Reshaping a minibinder against a bacterial leucine-rich repeat protein

The binder covers a surface of this leucine-rich repeat domain-containing protein made of an exposed strand edge, one face of a helix, and neighboring strands and loops. The 65-residue minibinder pairs a strand with that edge and lays its first helix across the rest.

Target: MSKLSKLKVAVVSALTLVNGCSTYTLSVNNQPLYDPDDKLYTGEIKNADLQGCINIAMKQQNVDTSTELTILSCANSEISALSEFTKFNQLRFLDVGNNKITDLRPLKQLRYLNGLNISNNNIQDISPLLDLPSLVTLNLLGNNEISCASVQQMTNKIKRGLVKPEQCVP

Starting binder: SLNLKAKVGVFDVVLKVGRKELPRAKRLVQNAIFILRNMEPSEKRDQLIRAYEEIVRQIERELAQ

Predicted starting complex, target first:
């Protein structure tokens, strides 16, 4: 009794320690869209959530290389820098809401960008977005330090698709 | 671990997830919905969006427990 009880407790304890890091899988019609063992994108990406976002986007758009992506969504993914995004130069739509982004200068290379969600980040300077020739929709909500003068300048560029940060709405 | 499932139209969506990973999985499914909303409209696209939205609702119910 006590010897077997100790072994069961030890085995359970060892199993719980081994299972301390859980992963998840998402499949559609028995085809995986996200699996941590699926290595669709092998670039050096330090952020696991970003790797997952790229994998999903590639599978849903049926592309073999990440540079072919036209749509990428990586909201709520602990992203602080956009340097990894400069290679996605075919992007038309980008969602990076609810991250820790401060520097928008890398987005200047995304010349086809049509829609951008950067809500709930730490952005102050939106001037890099003035250089984006195709930008039609932009969500700035939840960026509390953007000047309303710069938002007004953006309204001259984006007539109908601008979601202003809270401090700039009457 | 949990098996969250949604069937809408031709789509059978399965999310296998531990409770500790529910917030990360919710973010992944929401990001997948964003991609679909920006793709060409179609009946199949709309069905898959609805299936994913059901998965998100199931995650939210689990997180509320």
């Amino acid at each position: 009794m006590s010897k077997l009880s100790k072994l069961k407790v030890a085995v359970v304890s060892a199993l719980t320690l081994v299972n301390g890091c859980s992963t998840y899988t998402l499949s559609v019609n028995n085809q995986p869209l996200y699996d941590p063992d699926d290595k669709l994108y092998t670039g050096e990406i330090k952020n696991a959530d970003l790797q997952g976002c790229i994998n999903i986007a590639m599978k849903q758009q049926n592309v073999d290389t990440s540079t072919e992506l036209t749509i990428l969504s990586c909201a709520n993914s602990e992203i602080s820098a956009l340097s990894e995004f400069t290679k996605f130069n075919q992007l038309r739509f980008l969602d990076v809401g609810n991250n820790k982004i401060t520097d928008l200068r890398p987005l200047k290379q995304l010349r086809y960008l049509n829609g951008l969600n950067i809500s709930n980040n730490n952005i102050q300077d939106i001037s890099p977005l003035l250089d984006l020739p195709s930008l039609v929709t932009l969500n700035l909500l939840g960026n509390n330090e953007i000047s309303c003068a710069s938002v007004q300048q953006m309204t001259n560029k984006i007539k109908r698709g601008l979601v202003k940060p809270e401090q700039c709405v009457p | 671990s949990l098996n969250l499932k949604a069937k809408v139209g031709v789509f059978d969506v399965v999310l296998k997830v531990g409770r500790k990973e529910l917030p990360r999985a919710k973010r992944l499914v929401q990001n997948a919905i964003f991609i679909l909303r920006n793709m060409e409209p179609s009946e199949k696209r709309d069905q898959l969006i609805r299936a994913y939205e059901e998965i998100v609702r199931q995650i939210e119910r689990e997180l509320a427990q």

All structures and binding outcomes here are computed, and none has been measured. Each variant adds mutations to the baseline, the best design so far. Mutations always belong to the binder.

Introducing A32V and M39V lowers predicted affinity sharply. In the baseline, the A32 backbone hydrogen-bonds to target Q60, and M39 rests against the same residue. A branched valine may crowd this close approach, but the variant has no reliable modelled placement to check.

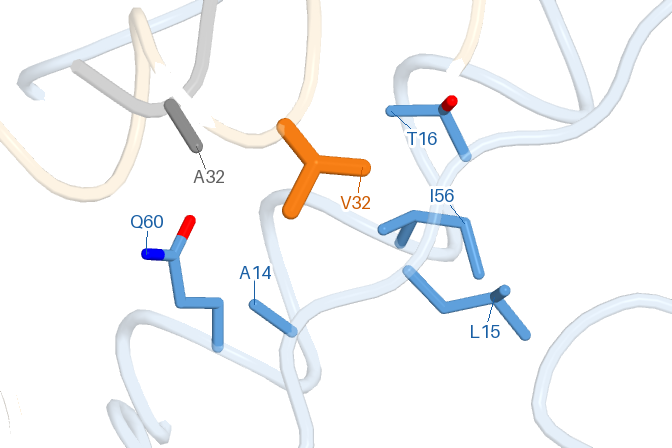
A32V near target I56 and Q60, with the old side chain gray, the new one orange and target residues blue. These views use one predicted model apiece and draw its polar contacts as dashes; the description keeps to bonds found in a majority of the models.

Let's talk about R24F, I35A and M39D. They hurt predicted binding. F24 still touches target Y24 but cannot keep the salt bridge to target D49. A35 retains little of isoleucine's contact with target A57 and I71, while D39 puts a charge against that greasy I71. Any of these could contribute.

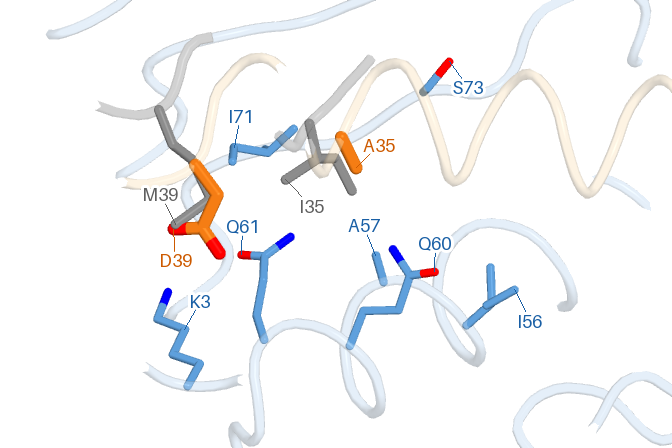
I35A and M39D near target A57, Q60 and I71.

Here's what V14Y, E21Q, L28H and F34L do: they lower predicted affinity. Y14 preserves the strand pairing, and Q21 shifts from target Y24 to S22 and T23. H28 gains hydrogen bonds but loses target Y34. L34 only grazes the patch of target I71, S73, F93 and D95 that phenylalanine covered, so lost nonpolar contact may outweigh the new bonds.

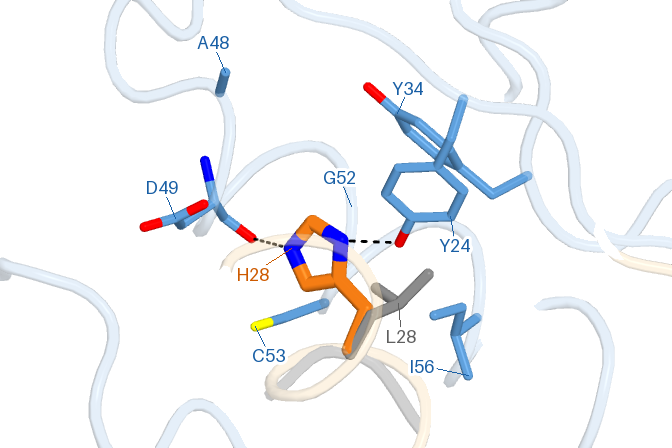
L28H among target Y24, Y34, D49 and I56.

Now, when it comes to V14L, L15F, R24V and F34G, predicted binding gets much worse. The complex cannot be modelled with confidence. L15 lay against target L26 and V14 paired with target S27, but the more obvious chemical losses are the R24 salt bridge and the entire F34 ring.

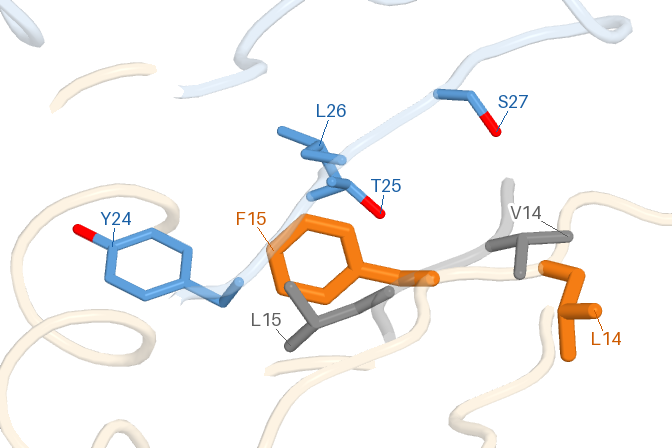
L15F and V14L, overlaid on the baseline pose, beside target L26 and S27.

Introducing V17E, L28F and L36V reduces predicted affinity. E17 brings a charge to target Y24, where valine offered a nonpolar surface. The larger F28 reaches target G52 and C53 but leaves Y24, and V36 hardly reaches target Q60. Poorer packing around the target's tyrosine is one plausible cause.

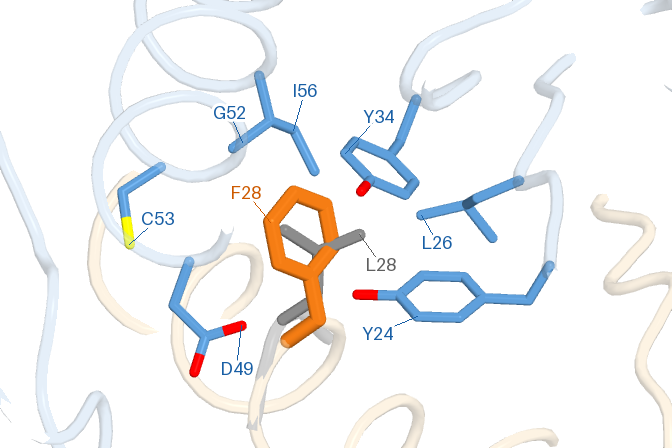
L28F among target Y24, Y34, C53 and I56.

Consider A25F, M39L and Y52I. They hurt predicted binding badly, leaving no dependable pose. A25 sits against target Y24, where a ring may not fit. Isoleucine cannot reproduce the hydrogen bond from Y52 to target Q60, a residue that M39 also touched.

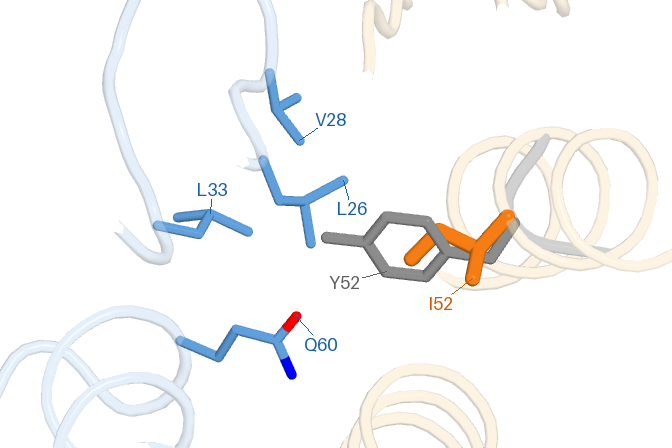
Y52I, overlaid on the baseline pose, near target V28 and Q60.

Here's what V13Y, V14T and M39H do: predicted affinity falls steeply. V13 touched target V28, V14 paired with target S27, and M39 met target Q60. Bulky tyrosine could disturb the strand's fit, though without a trustworthy pose the cause stays open.

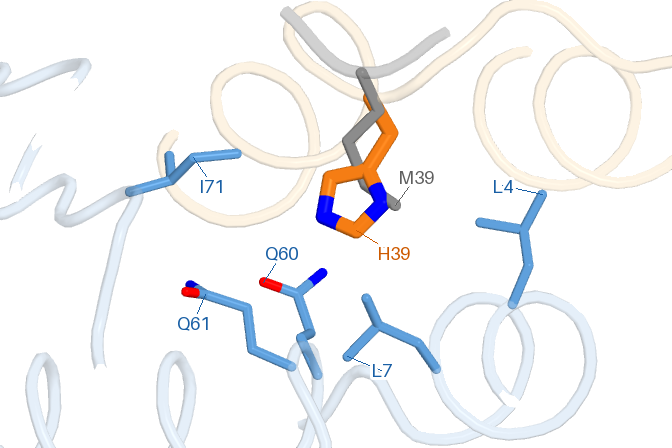
M39H near target Q60, Q61 and I71.

When it comes to I35S, L36F and N38S, predicted binding gets far worse, and the binder's placement becomes uncertain. I35 and N38 covered target A57, I71 and F93, while L36 touched target Q60. Small polar serines would probably leave this hydrophobic patch poorly covered.

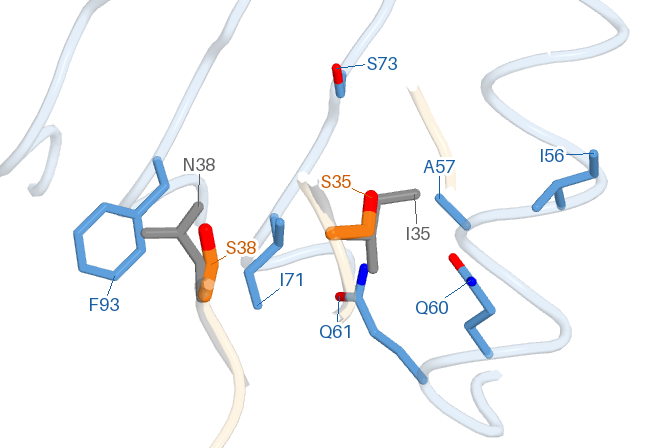
I35S and N38S near target A57, I71 and F93.

Introducing V14T, E21S and I35V raises predicted affinity. T14 keeps the backbone pairing with target S27. S21 trades glutamate's contact with target Y24 for hydrogen bonds to the backbone of target S22 and T23, which suits a short hydroxyl side chain. V35 stays on target I71 and exchanges A57 for Q61. The credit cannot be divided, and all three enter the baseline.

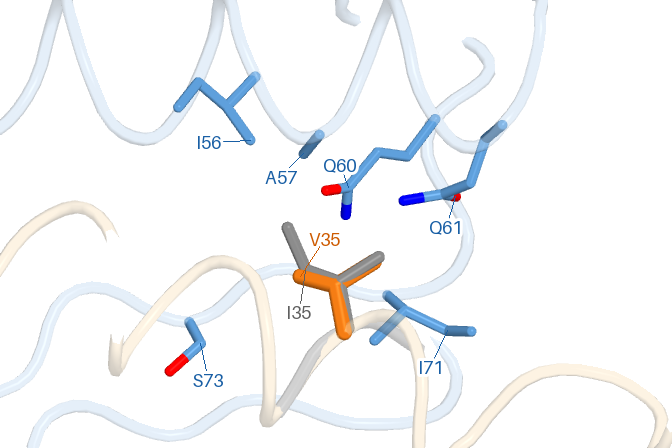
I35V near target A57, Q61 and I71.

Let's talk about D12T, R27V, N31Q and N38H. They help predicted binding greatly. T12 keeps the backbone bonds to target N29, and H38 sets a ring against target I71 and F93. V27 gives up arginine's salt bridge to target D49 and hydrogen bond to N76, but binder R24 now bonds to that N76 backbone. The longer Q31 keeps its bond to the target A75 backbone and bonds to S77 instead of S73. Binder F34 also gains contact with target L72 and F93, suggesting a better seated helix. All four are carried forward.

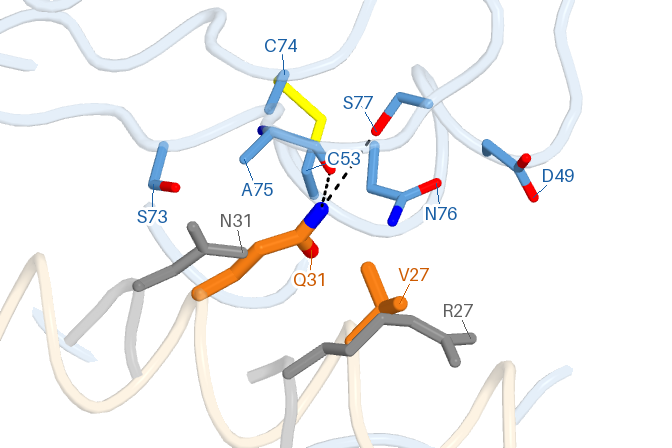
N31Q and R27V near target D49, S73, A75, N76 and S77.

Here's what F11L, L28V and Q31M do: they lower predicted affinity. L11 only brushes target V28, and V28 of the binder falls short of the target Y24, Y34 and I56 cluster that leucine filled. M31 lies along target C53 and S73 to A75 but cannot supply glutamine's hydrogen bonds.

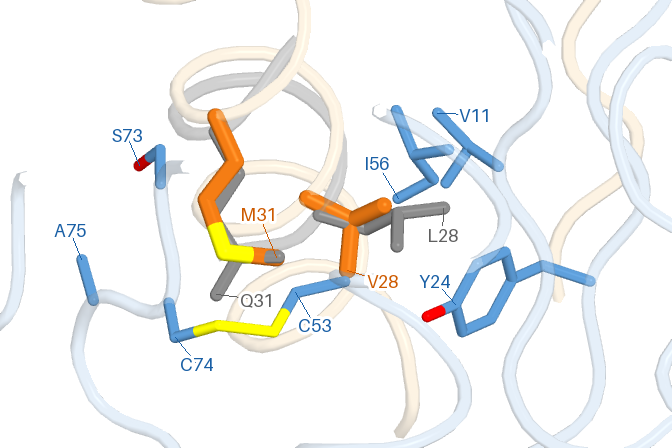
Q31M and L28V near target Y24, I56, S73 and A75.

Now, with K16Y, V17W, H38M and Y52M, predicted binding gets much worse. No convincing complex emerges. K16 paired with target T25 and V17 touched target Y24, so large aromatics may crowd this end of the strand. The methionines also remove the rings that met target I71 and F93, and L26 and V28.

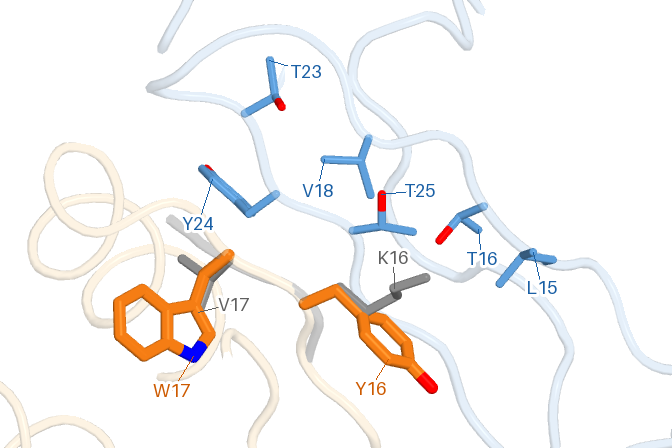
K16Y and V17W, overlaid on the baseline pose, beside target T23, Y24 and T25.

Introducing F11L and L48W leaves predicted affinity about the same. L11 again makes only light contact, while W48 extends from target V28 to L33 and Q60. The bond from the binder's A32 backbone to target Q60 disappears. Gains and losses may cancel, and the baseline stays.

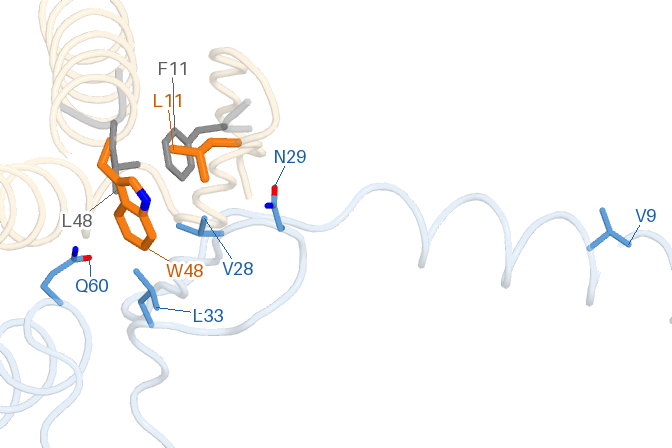
L48W and F11L near target V28, N29, L33 and Q60.

Take T14F, Q31E, K44A and L48M. They hurt predicted binding severely, and the pose is unresolved. T14 paired with target S27, L48 touched target V28, and K44 had no steady contact. Glutamate lacks the amide hydrogens that Q31 can donate to the target A75 backbone, which may matter here.

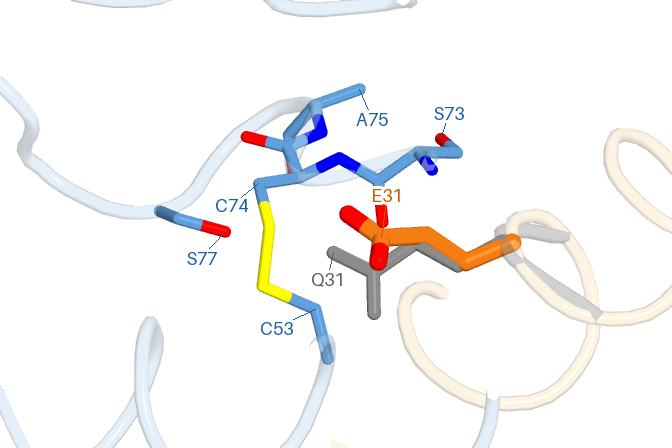
Q31E, overlaid on the baseline pose, near target S73, A75 and S77.

Here's what T12D, Q31N, V35I and H38N do: they lower predicted affinity sharply. Each restores a starting residue. D12 and N38 keep the same partners, I35 returns to target A57, and N31 bonds to target S73 rather than S77. Binder R24 loses its bond to target N76, and F34 loses target L72, undoing earlier gains.

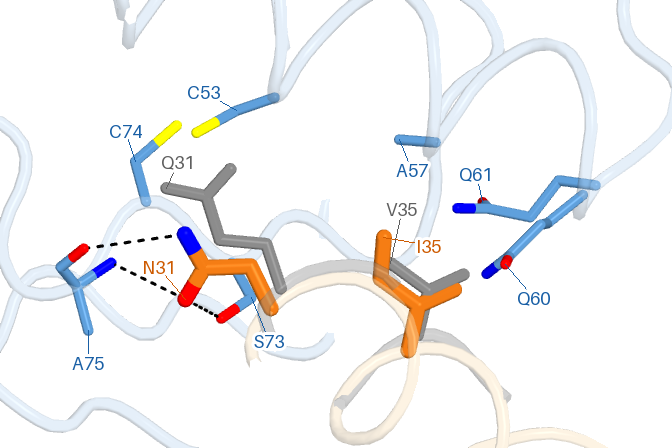
Q31N and V35I near target A57, Q61, S73 and A75.

When it comes to V13I, Q31N and K44R, predicted binding gets far worse. Position 13 still only skims the target strand, and position 44 still has no steady partner. N31 again misses target S77, with the same losses at binder R24 and F34. This repetition points to glutamine's extra reach as important, although Q31N is never tested alone.

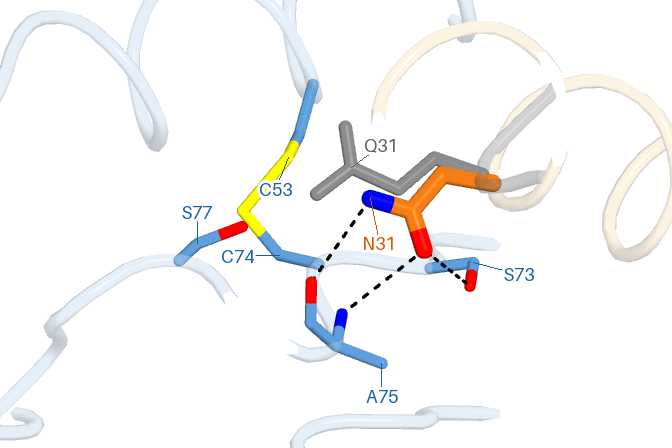
Q31N near target S73, C74, A75 and S77.

Introducing F11M and Y52H raises predicted affinity. Both smaller side chains make lighter contact than the rings they replace: M11 near target V28 and N29, and H52 near target L26, V28 and L33. Binder F34 gains target L94, but the contacts do not clearly explain the improvement. Both mutations are kept.

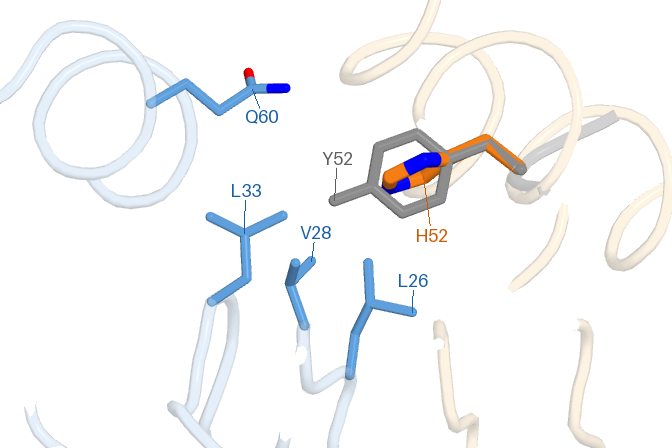
Y52H near target L26, V28, L33 and Q60.

The best design combines F11M, D12T, V14T, E21S, R27V, N31Q, I35V, N38H and Y52H. Its interface is modelled with confidence, and its predicted binding is far better than at the start.

Final binder: SLNLKAKVGVMTVTLKVGRKSLPRAKVLVQQAIFVLRHMEPSEKRDQLIRAHEEIVRQIERELAQ

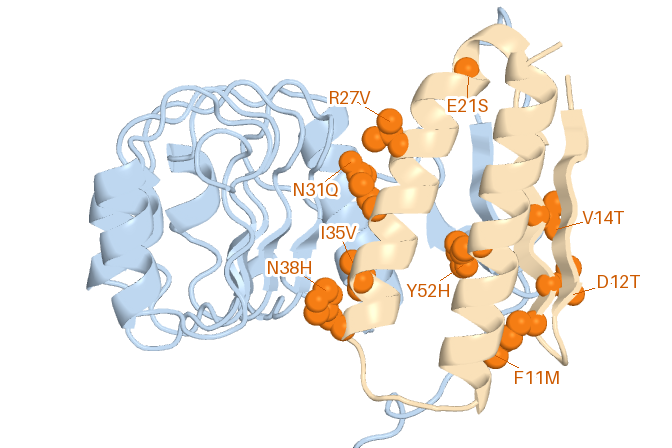
The final complex, with the target pale blue, the binder pale orange and side chains that differ from the start as orange spheres.

The predictions favor a binder strand whose positions 12, 14 and 16 pair through their backbones with target N29, S27 and T25. Around target Y24, they favor compact nonpolar residues at binder positions 17 and 25, leucine at 28, and serine at 21 to bond to the adjacent loop. Arginine at 24 supplies the salt bridge to target D49, while 27 can be a valine. Glutamine at 31 has the length and polarity to reach target A75 and S77. The hydrophobic patch at target I71 and F93 suits phenylalanine at 34, valine at 35 and histidine at 38.

Since mutations came in groups, the cautions are inferences too. The predictions argue against shrinking F34, putting alanine or serine at 35, replacing L28 or Q31 with the residues tried, and adding large aromatics along the paired strand or at 25. Extra contact alone does not guarantee better predicted binding.